An isoleucine on a strand of the target lay at the centre of this site, flanked by helical tyrosines on one side and a helix bearing glutamate and lysine on the other. The target was a TIGR00730 family Rossmann fold protein from Eubacterium sp., and the binder was a 69-residue minibinder. All structures and binding effects described here were predicted by computation, and none was measured in a laboratory.

Target sequence: MAFACVFCSASKSIDKGYIYEAEKVGEILSEYGYDLVYGGDKVGLMGAISQSMKKNNSKIVGVCVKDMYYEEKYNENCDEIVICDGLSERKQCMKKMADLFLVLPGGIGTLDELIEVISEKKLGYMKQTIIIYDSKGIYDEFFFGIENLIKEKFIKSDIRTLWYRVSDLKSLINMLDREKMKQV

Starting binder: MIDAGEGTEAEMFRLKAELEAALERLSREEGRPLDALVPVAPVKTPDGRPKVRLYVDNEEALEVARALL

Predicted starting complex, target first:
Amino acid sequence: MAFACVFCSASKSIDKGYIYEAEKVGEILSEYGYDLVYGGDKVGLMGAISQSMKKNNSKIVGVCVKDMYYEEKYNENCDEIVICDGLSERKQCMKKMADLFLVLPGGIGTLDELIEVISEKKLGYMKQTIIIYDSKGIYDEFFFGIENLIKEKFIKSDIRTLWYRVSDLKSLINMLDREKMKQV
Amino acid sequence: MIDAGEGTEAEMFRLKAELEAALERLSREEGRPLDALVPVAPVKTPDGRPKVRLYVDNEEALEVARALL
């Protein structure tokens, strides 16, 4: 059984279209046999994807920081909760468990997680596929910023090979099919 | 992850901190990064008592943990 590590928002006040898409992404991941490792929150996209995958019989592992655990802000419906002292250890635990990274819409914490896995993949410390699901283009301007860094030669252009941006469920399914074919 | 011990929540977080400090000292003494993860997780027991397990991600960290326990 393989783990999908999902980075996404726990914001409560986001448009319901994002919630619906997270639920559908969760259904697809479960159909492909993925279990979930994620940030452990019960609200927002974190709540949506964890509840969707749990309903579809995936194992749900939440990785939370100590304060989140003591404040009872973690998702009690997880099959397992891993408690870390800080954000650095939390990211390391999530990465250690991951067979695949999937990035959904989110804020600064999601971008922090995304950049860390891109950076480690660039350095050869990991090989997992990184998929960014962004049907609404919320990350377009972030990636324009990356393109400017490439233009100014602070980043080599081969960095573009380290992730896959997909904008719909069909494209996500195609990527997951390709991921299964790598299992040799 | 390797099971390094279990106990009360307070005990396991204290041991986690001790282990992390010991690993950091060993890393400095050897002049190399000792990149070990020391997570904890709550576990349910048949007697209903809440317990926490301490894990390590490699055998070197496990040997250090055993010396502390």
């Amino acid at each position: 059984m393989a783990f999908a590590c999902v980075f996404c928002s726990a914001s409560k006040s986001i448009d319901k279209g994002y919630i619906y898409e997270a639920e559908k992404v969760g259904e697809i991941l479960s159909e492909y046999g993925y279990d979930l490792v994620y940030g452990g929150d019960k609200v927002g996209l974190m709540g949506a994807i964890s509840q969707s995958m749990k309903k579809n019989n995936s194992k749900i592992v939440g990785v939370c920081v100590k304060d989140m655990y003591y404040e009872e802000k973690y998702n009690e419906n997880c099959d397992e909760i891993v408690i870390c002292d800080g954000l650095s250890e939390r990211k390391q635990c999530m990465k250690k468990m991951a067979d695949l990274f999937l990035v959904l819409p989110g804020g600064i914490g999601t971008l922090d997680e995304l950049i860390e896995v891109i950076s480690e993949k660039k350095l050869g410390y990991m090989k997992q596929t990184i998929i960014i699901y962004d049907s609404k283009g919320i990350y377009d301007e972030f990636f324009f910023g990356i393109e400017n860094l490439i233009k100014e030669k602070f980043i080599k252009s081969d960095i573009r090979t380290l992730w896959y941006r997909v904008s719909d469920l069909k494209s996500l399914i195609n990527m997951l099919d390709r991921e299964k074919m790598k299992q040799v | 992850m390797i099971d390094a011990g279990e106990g009360t929540e307070a005990e396991m977080f204290r041991l986690k901190a001790e282990l992390e400090a010991a690993l950091e000292r060993l890393s400095r003494e050897e002049g190399r990064p000792l990149d070990a993860l020391v997570p904890v997780a709550p576990v349910k027991t048949p007697d209903g008592r809440p317990k926490v397990r301490l894990y390590v991600d490699n055998e070197e960290a496990l040997e250090v943990a055993r010396a502390l326990l």

That isoleucine, the target's Ile83, paired its backbone with Val40 on the binder's second strand, while Phe13 from the binder's first helix packed against it. Each mutant was compared with the parent sequence, meaning the best design up to that point. Replacements always refer to the binder.

The first mutant, E20K, replaced a glutamate on the first helix that sat near the target's like-charged Asp85 and Glu89. It ranked about level with the parent sequence and was not kept. The lysine only grazed those carboxylates, which may be why reversing the charge gained nothing.

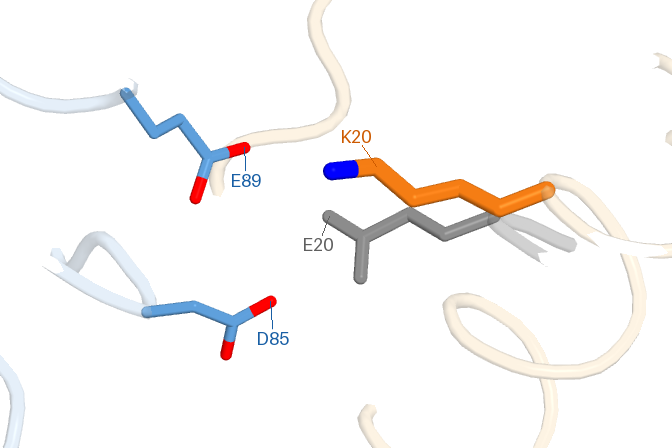
E20K beside the target's Asp85 and Glu89, with the old side chain gray, the new one orange and target residues blue. Each close-up shows one of several predicted models, with close polar atoms joined by dashes; the discussion ignores those that don't recur across predictions.

R25E changed an arginine on the same helix that had no lasting contact with the target. The mutant scored far above the start and became the parent sequence. Glu25 made no steady contact either, so the contacts do not explain the gain directly. Elsewhere, the binder's Met1 gained packing on the target's Met97, and Lys16 stopped packing on the target's Asp85. The strand pairing had also slipped, with the binder's Pro42 now bonded to Ile83 in place of Val40.

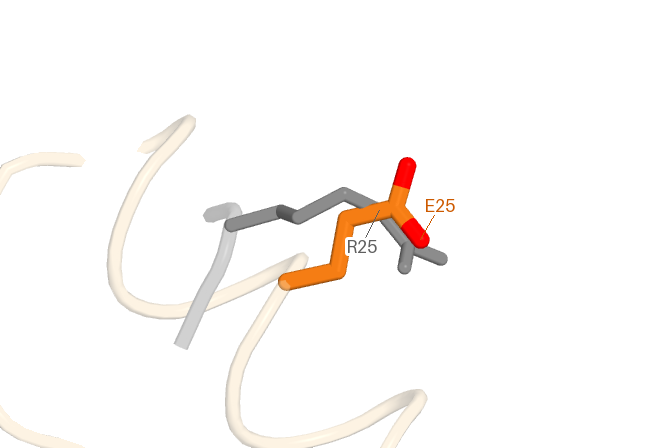
R25E, with the old binder laid onto the new pose and no target residue close enough to draw.

In F13Y/L37F/P39L, the original phenylalanine packed on the target's Lys66 and Ile83, the loop leucine hydrogen-bonded through its backbone to Lys96, and the strand proline rested on Gln92 and Lys96. The combination was predicted to weaken binding greatly. Tyr13 kept only Lys66, Phe37 had no steady partner, and Leu39 lay against Glu89 and Cys93. The larger side chains may have fitted poorly, though none could be blamed individually.

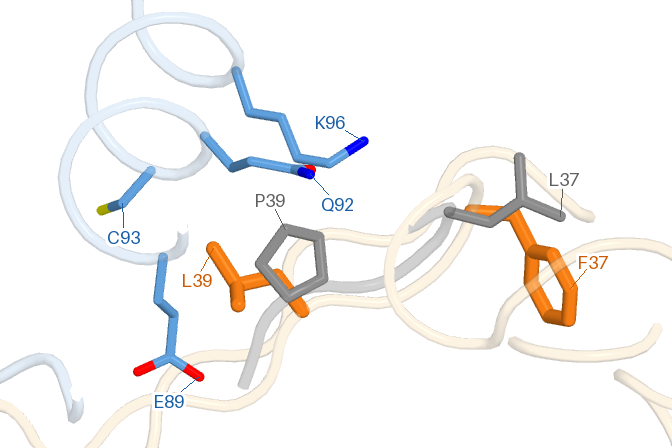
P39L and L37F near the target's Glu89, Gln92, Cys93 and Lys96.

V40L lengthened a strand valine that now only brushed the target's Glu89. It ranked far lower, and no reliable complex emerged. Valine's branching close to the backbone favors a strand, so leucine may have unsettled the pairing edge.

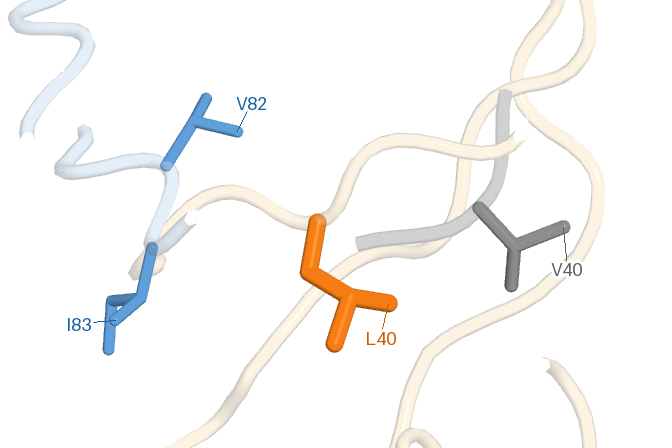
V40L laid onto the earlier design's pose, by the target's Val82 and Ile83.

P39G/P42K/D57E altered the proline on the target's Gln92 and Lys96, the proline bonded to Ile83, and a loop aspartate that packed and formed a salt bridge with Lys96. The ranking hardly moved, and the parent sequence stayed. Gly39 lost steady contact, Glu57 kept the bridge, and Lys42 packed on the target's Tyr69 and paired with the Ile81 backbone. The binder's Lys44 gained a backbone bond to Asp79, while Met1 left Met97. Gains and losses may have cancelled.

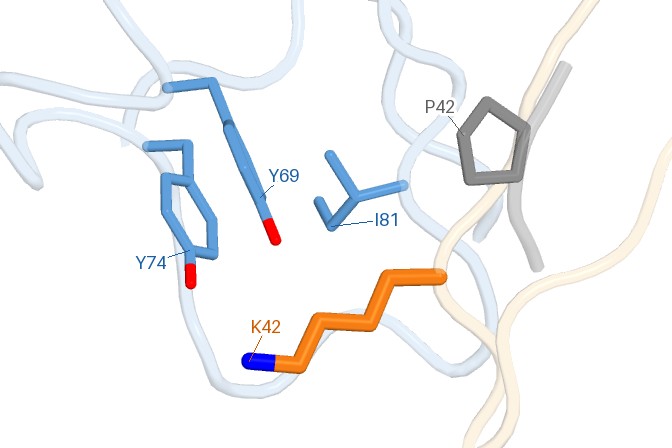
P42K with the target's Tyr69, Tyr74 and Ile81, the old binder laid onto the new pose.

Next came E9D/F13M/Y55T. Glu9 had packed on and hydrogen-bonded to the target's Tyr69, Phe13 covered Lys66 and Ile83, and Tyr55 on the third strand lay against Lys96 and Met97. This mutant scored far below the parent sequence and could not be placed with confidence. Shortening the acid and removing both rings plausibly cost too much contact surface.

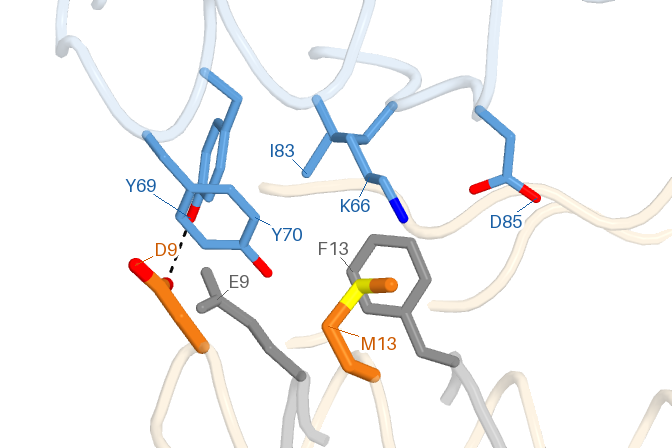
F13M and E9D among the target's Lys66, Tyr69, Tyr70, Ile83 and Asp85.

E20K was then made on the R25E background, where Glu20 still faced the target's Asp85 and Glu89. Here it ranked far lower, without a trustworthy pose. Local charge would have favored lysine, so the contacts offer no explanation, and the effect apparently depended on the background.

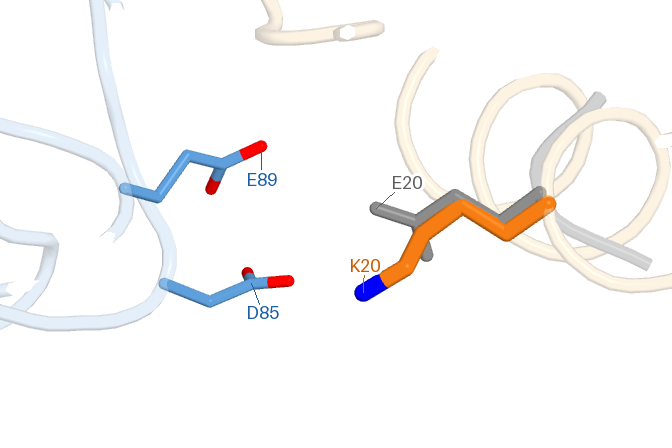
E20K near the target's Asp85 and Glu89.

E9D/L37I/D57F involved the glutamate on the target's Tyr69 and the leucine and aspartate that both engaged Lys96. Predicted binding weakened sharply, and the binder's placement became uncertain. Phenylalanine cannot form a salt bridge, and aspartate may fall short of Tyr69, but these effects were not separated.

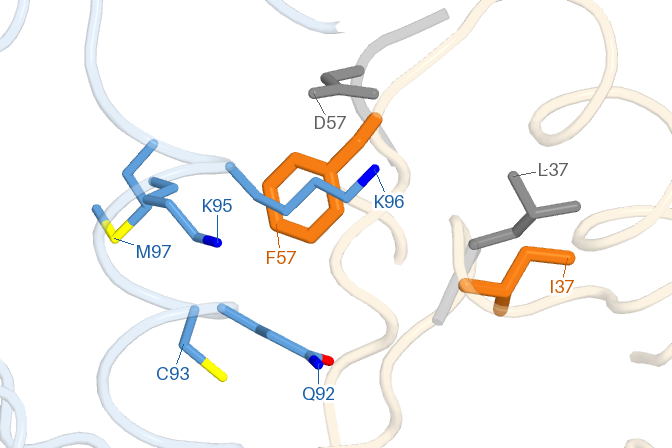
D57F and L37I laid onto the earlier design's pose, with the target's Gln92, Cys93, Lys95, Lys96 and Met97.

K16N replaced the helical lysine that formed salt bridges with the target's Asp85 and Glu89. The mutant fell far below the parent sequence, leaving no dependable pose. A short, neutral asparagine probably lacked both the reach and the charge for this acidic patch.

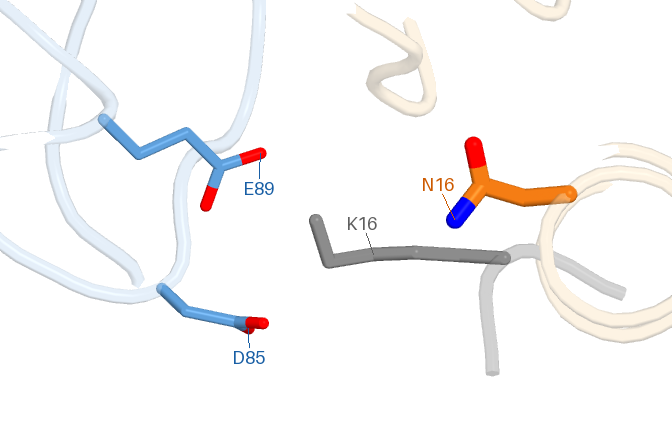
K16N opposite the target's Asp85 and Glu89.

K44L changed the loop lysine just beyond the second strand, which packed on the target's Tyr69 and bonded to the Ile81 backbone. It too ranked far lower, with no convincing complex. Leucine could make the same backbone bond, which suggests that the lysine's long, charged side chain mattered.

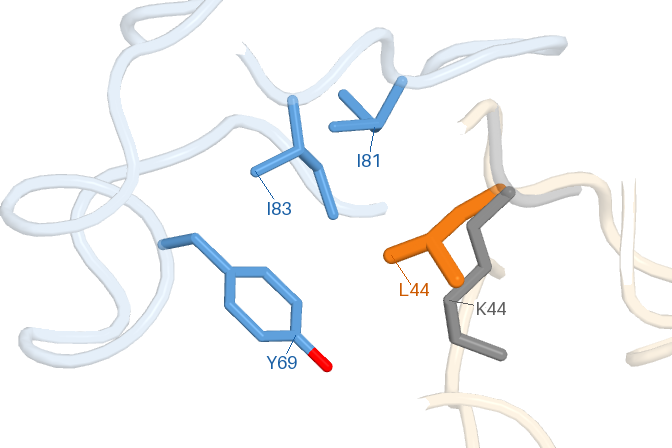
K44L with the target's Tyr69, Ile81 and Ile83.

E20D shortened the acid facing the target's Asp85 and Glu89. It scored below the parent sequence, by a plain but not large margin. The aspartate remained near both like charges, so the repulsion persisted, and its poorer helix-forming tendency may have added a cost.

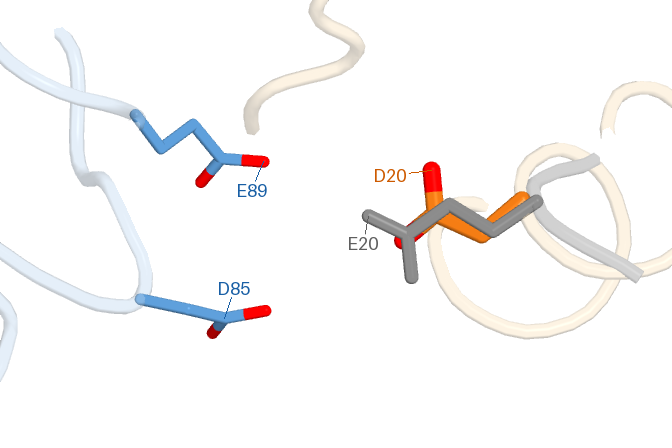
E20D next to the target's Asp85 and Glu89.

F13E/L26K/D35S combined a replacement of the ring on the target's Lys66 and Ile83 with changes to a helical leucine and a loop aspartate, neither in steady contact. It was predicted to weaken binding substantially. Glu13 formed a salt bridge with Lys66 but lost Ile83 and came near the like-charged Asp85. Lys26 and Ser35 found no partners, while the binder's Lys44 gained a hydrogen bond to Tyr69. Lost hydrophobic packing was a likely cause, though not an isolated one.

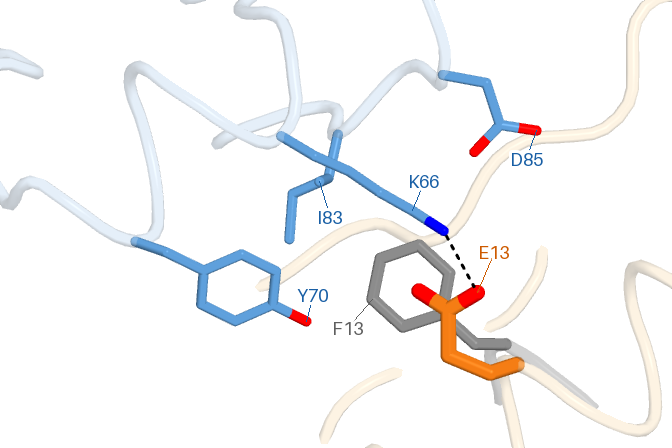
F13E amid the target's Lys66, Tyr70, Ile83 and Asp85.

D57E, on its own, lengthened the aspartate bridging to the target's Lys96. It ranked far lower and gave no reliable pose. The same replacement had kept its bridge alongside P39G and P42K, so any penalty for the extra length seemed to depend on the surrounding sequence.

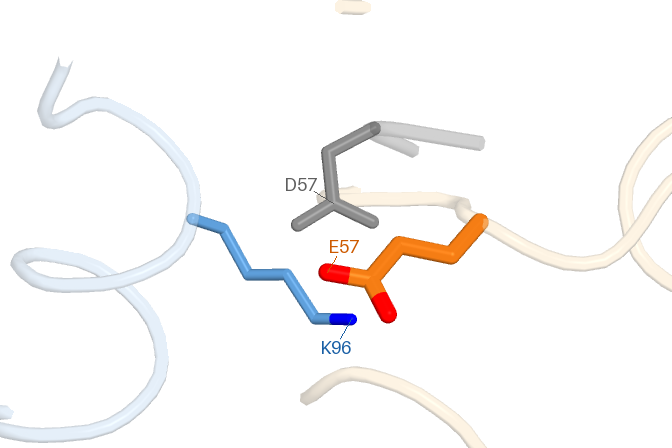
D57E laid onto the earlier design's pose, beside the target's Lys96.

P42R replaced the strand proline whose backbone bonded to the target's Ile83. The mutant ranked higher and became the parent sequence, retaining R25E. Arg42 packed on Tyr69, hydrogen-bonded to Tyr74 and paired with the Ile81 backbone, returning the strand to roughly its starting register. The binder's Lys44 now packed on Asp79 and bonded to its backbone, and Met1 reached Lys96. Unlike proline, arginine offers a backbone NH and a long side chain with a polar tip, and both probably helped.

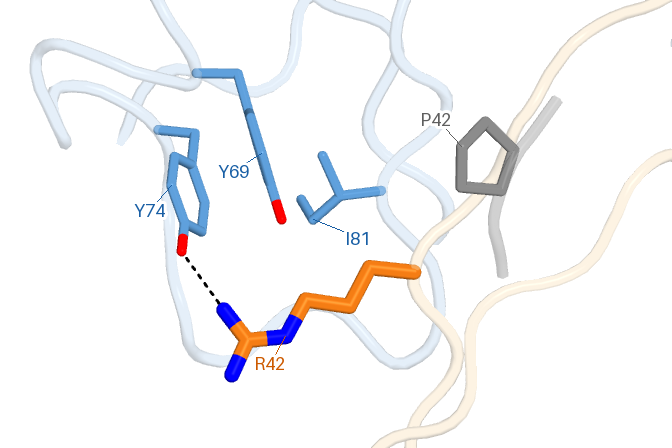
P42R with the target's Tyr69, Tyr74 and Ile81, the old binder laid onto the new pose.

N58Q extended a loop asparagine with no steady target contact. It scored far below the new parent sequence. Gln58 only skimmed the target's Lys96, but the pose shifted: the binder's Leu37 and Pro39 gained contacts around Gln92 and Lys96, while Met1, Glu9 and Phe13 lost their packing on Lys96, Tyr69 and Lys66, respectively. Asn58 may have helped shape the loop and so position the binder.

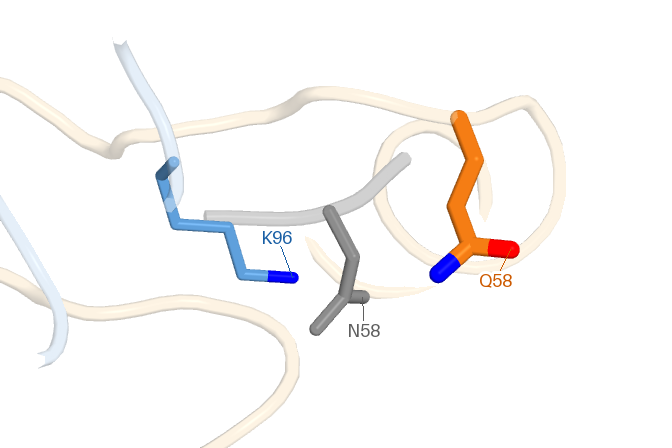
N58Q near the target's Lys96, with the old binder laid onto the new pose.

D57P removed the carboxylate that bridged to the target's Lys96. Predicted binding was essentially unchanged, and the replacement was not carried forward. Pro57 made only glancing contact, and Glu9 lost its packing on the target's Tyr69. The binder's Asp35 took up the bridge to Lys96, which probably compensated.

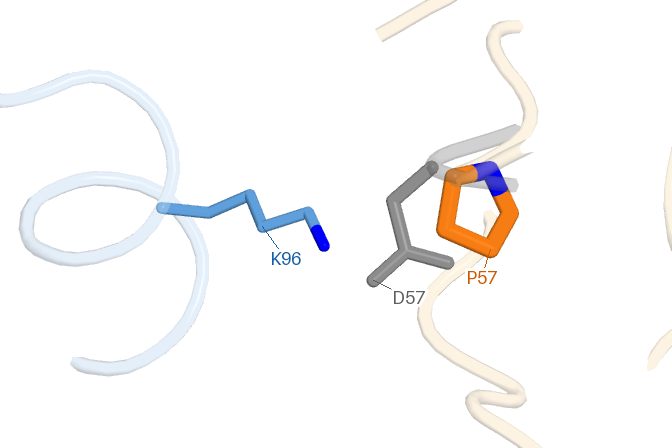
D57P beside the target's Lys96.

A17R/P39V/V43I changed a helical alanine with no steady contact, the proline now packing on the target's Val82 and Cys93, and a strand valine on Glu80. The mutant was predicted to strengthen binding and became the parent sequence. Arg17 formed a salt bridge with Asp85, despite lying near the like-charged Lys66. Val39 packed on Val82 and Glu89, and Ile43 stayed on Glu80. The added bridge and a better strand former at position 39 could both have contributed, but neither was tested alone.

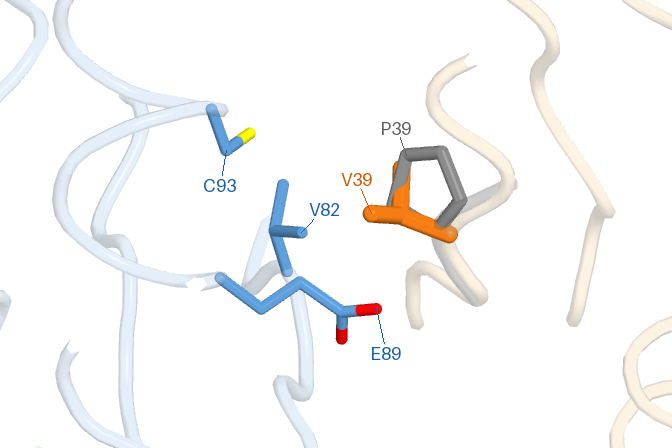
P39V with the target's Val82, Glu89 and Cys93.

The best design overall therefore carried A17R/R25E/P39V/P42R/V43I. It ranked far higher than the start, with a confidently predicted interface.

Final binder: MIDAGEGTEAEMFRLKRELEAALEELSREEGRPLDALVVVARIKTPDGRPKVRLYVDNEEALEVARALL

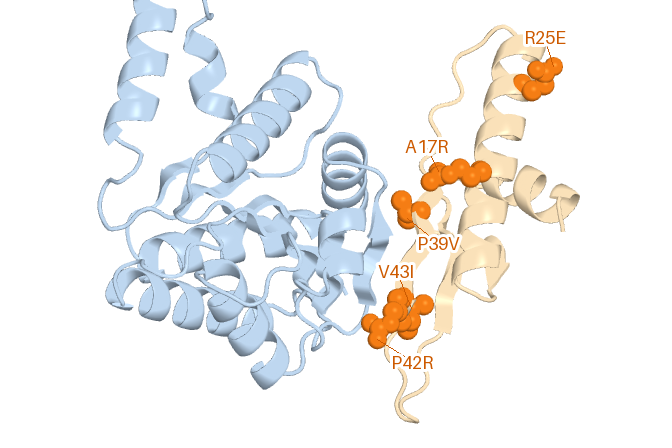
The whole final complex, with the target pale blue, the binder pale orange and side chains that differ from the start as orange spheres.

For this target, the predictions favored a binder strand paired along the target's Asp79, Ile81 and Ile83, through binder positions 44, 42 and 40. They favored valine at 40, arginine at 42 to reach the tyrosines and lysine at 44, with branched hydrophobic residues at 39 and 43 supported only as part of a combination. On the binder's helix, the best model used Glu9 against the target's Tyr69 and Tyr70, Phe13 over Lys66 and Ile83, and long basic side chains at 16 and 17 against the acidic patch of Asp85 and Glu89. Near the target's Lys96, it placed Leu37 for packing and a carboxylate that could apparently come from either position 57 or 35.

The predictions argued against neutralizing Lys16, putting leucine at 40 or 44, and lengthening Asn58 or, on its own, Asp57. Every combination that replaced Phe13 also ranked far lower. Visible contacts were an incomplete guide, since neither replacement of Glu20 helped despite its acidic neighbors, while the large predicted gain from Glu25 came without any steady contact with the target.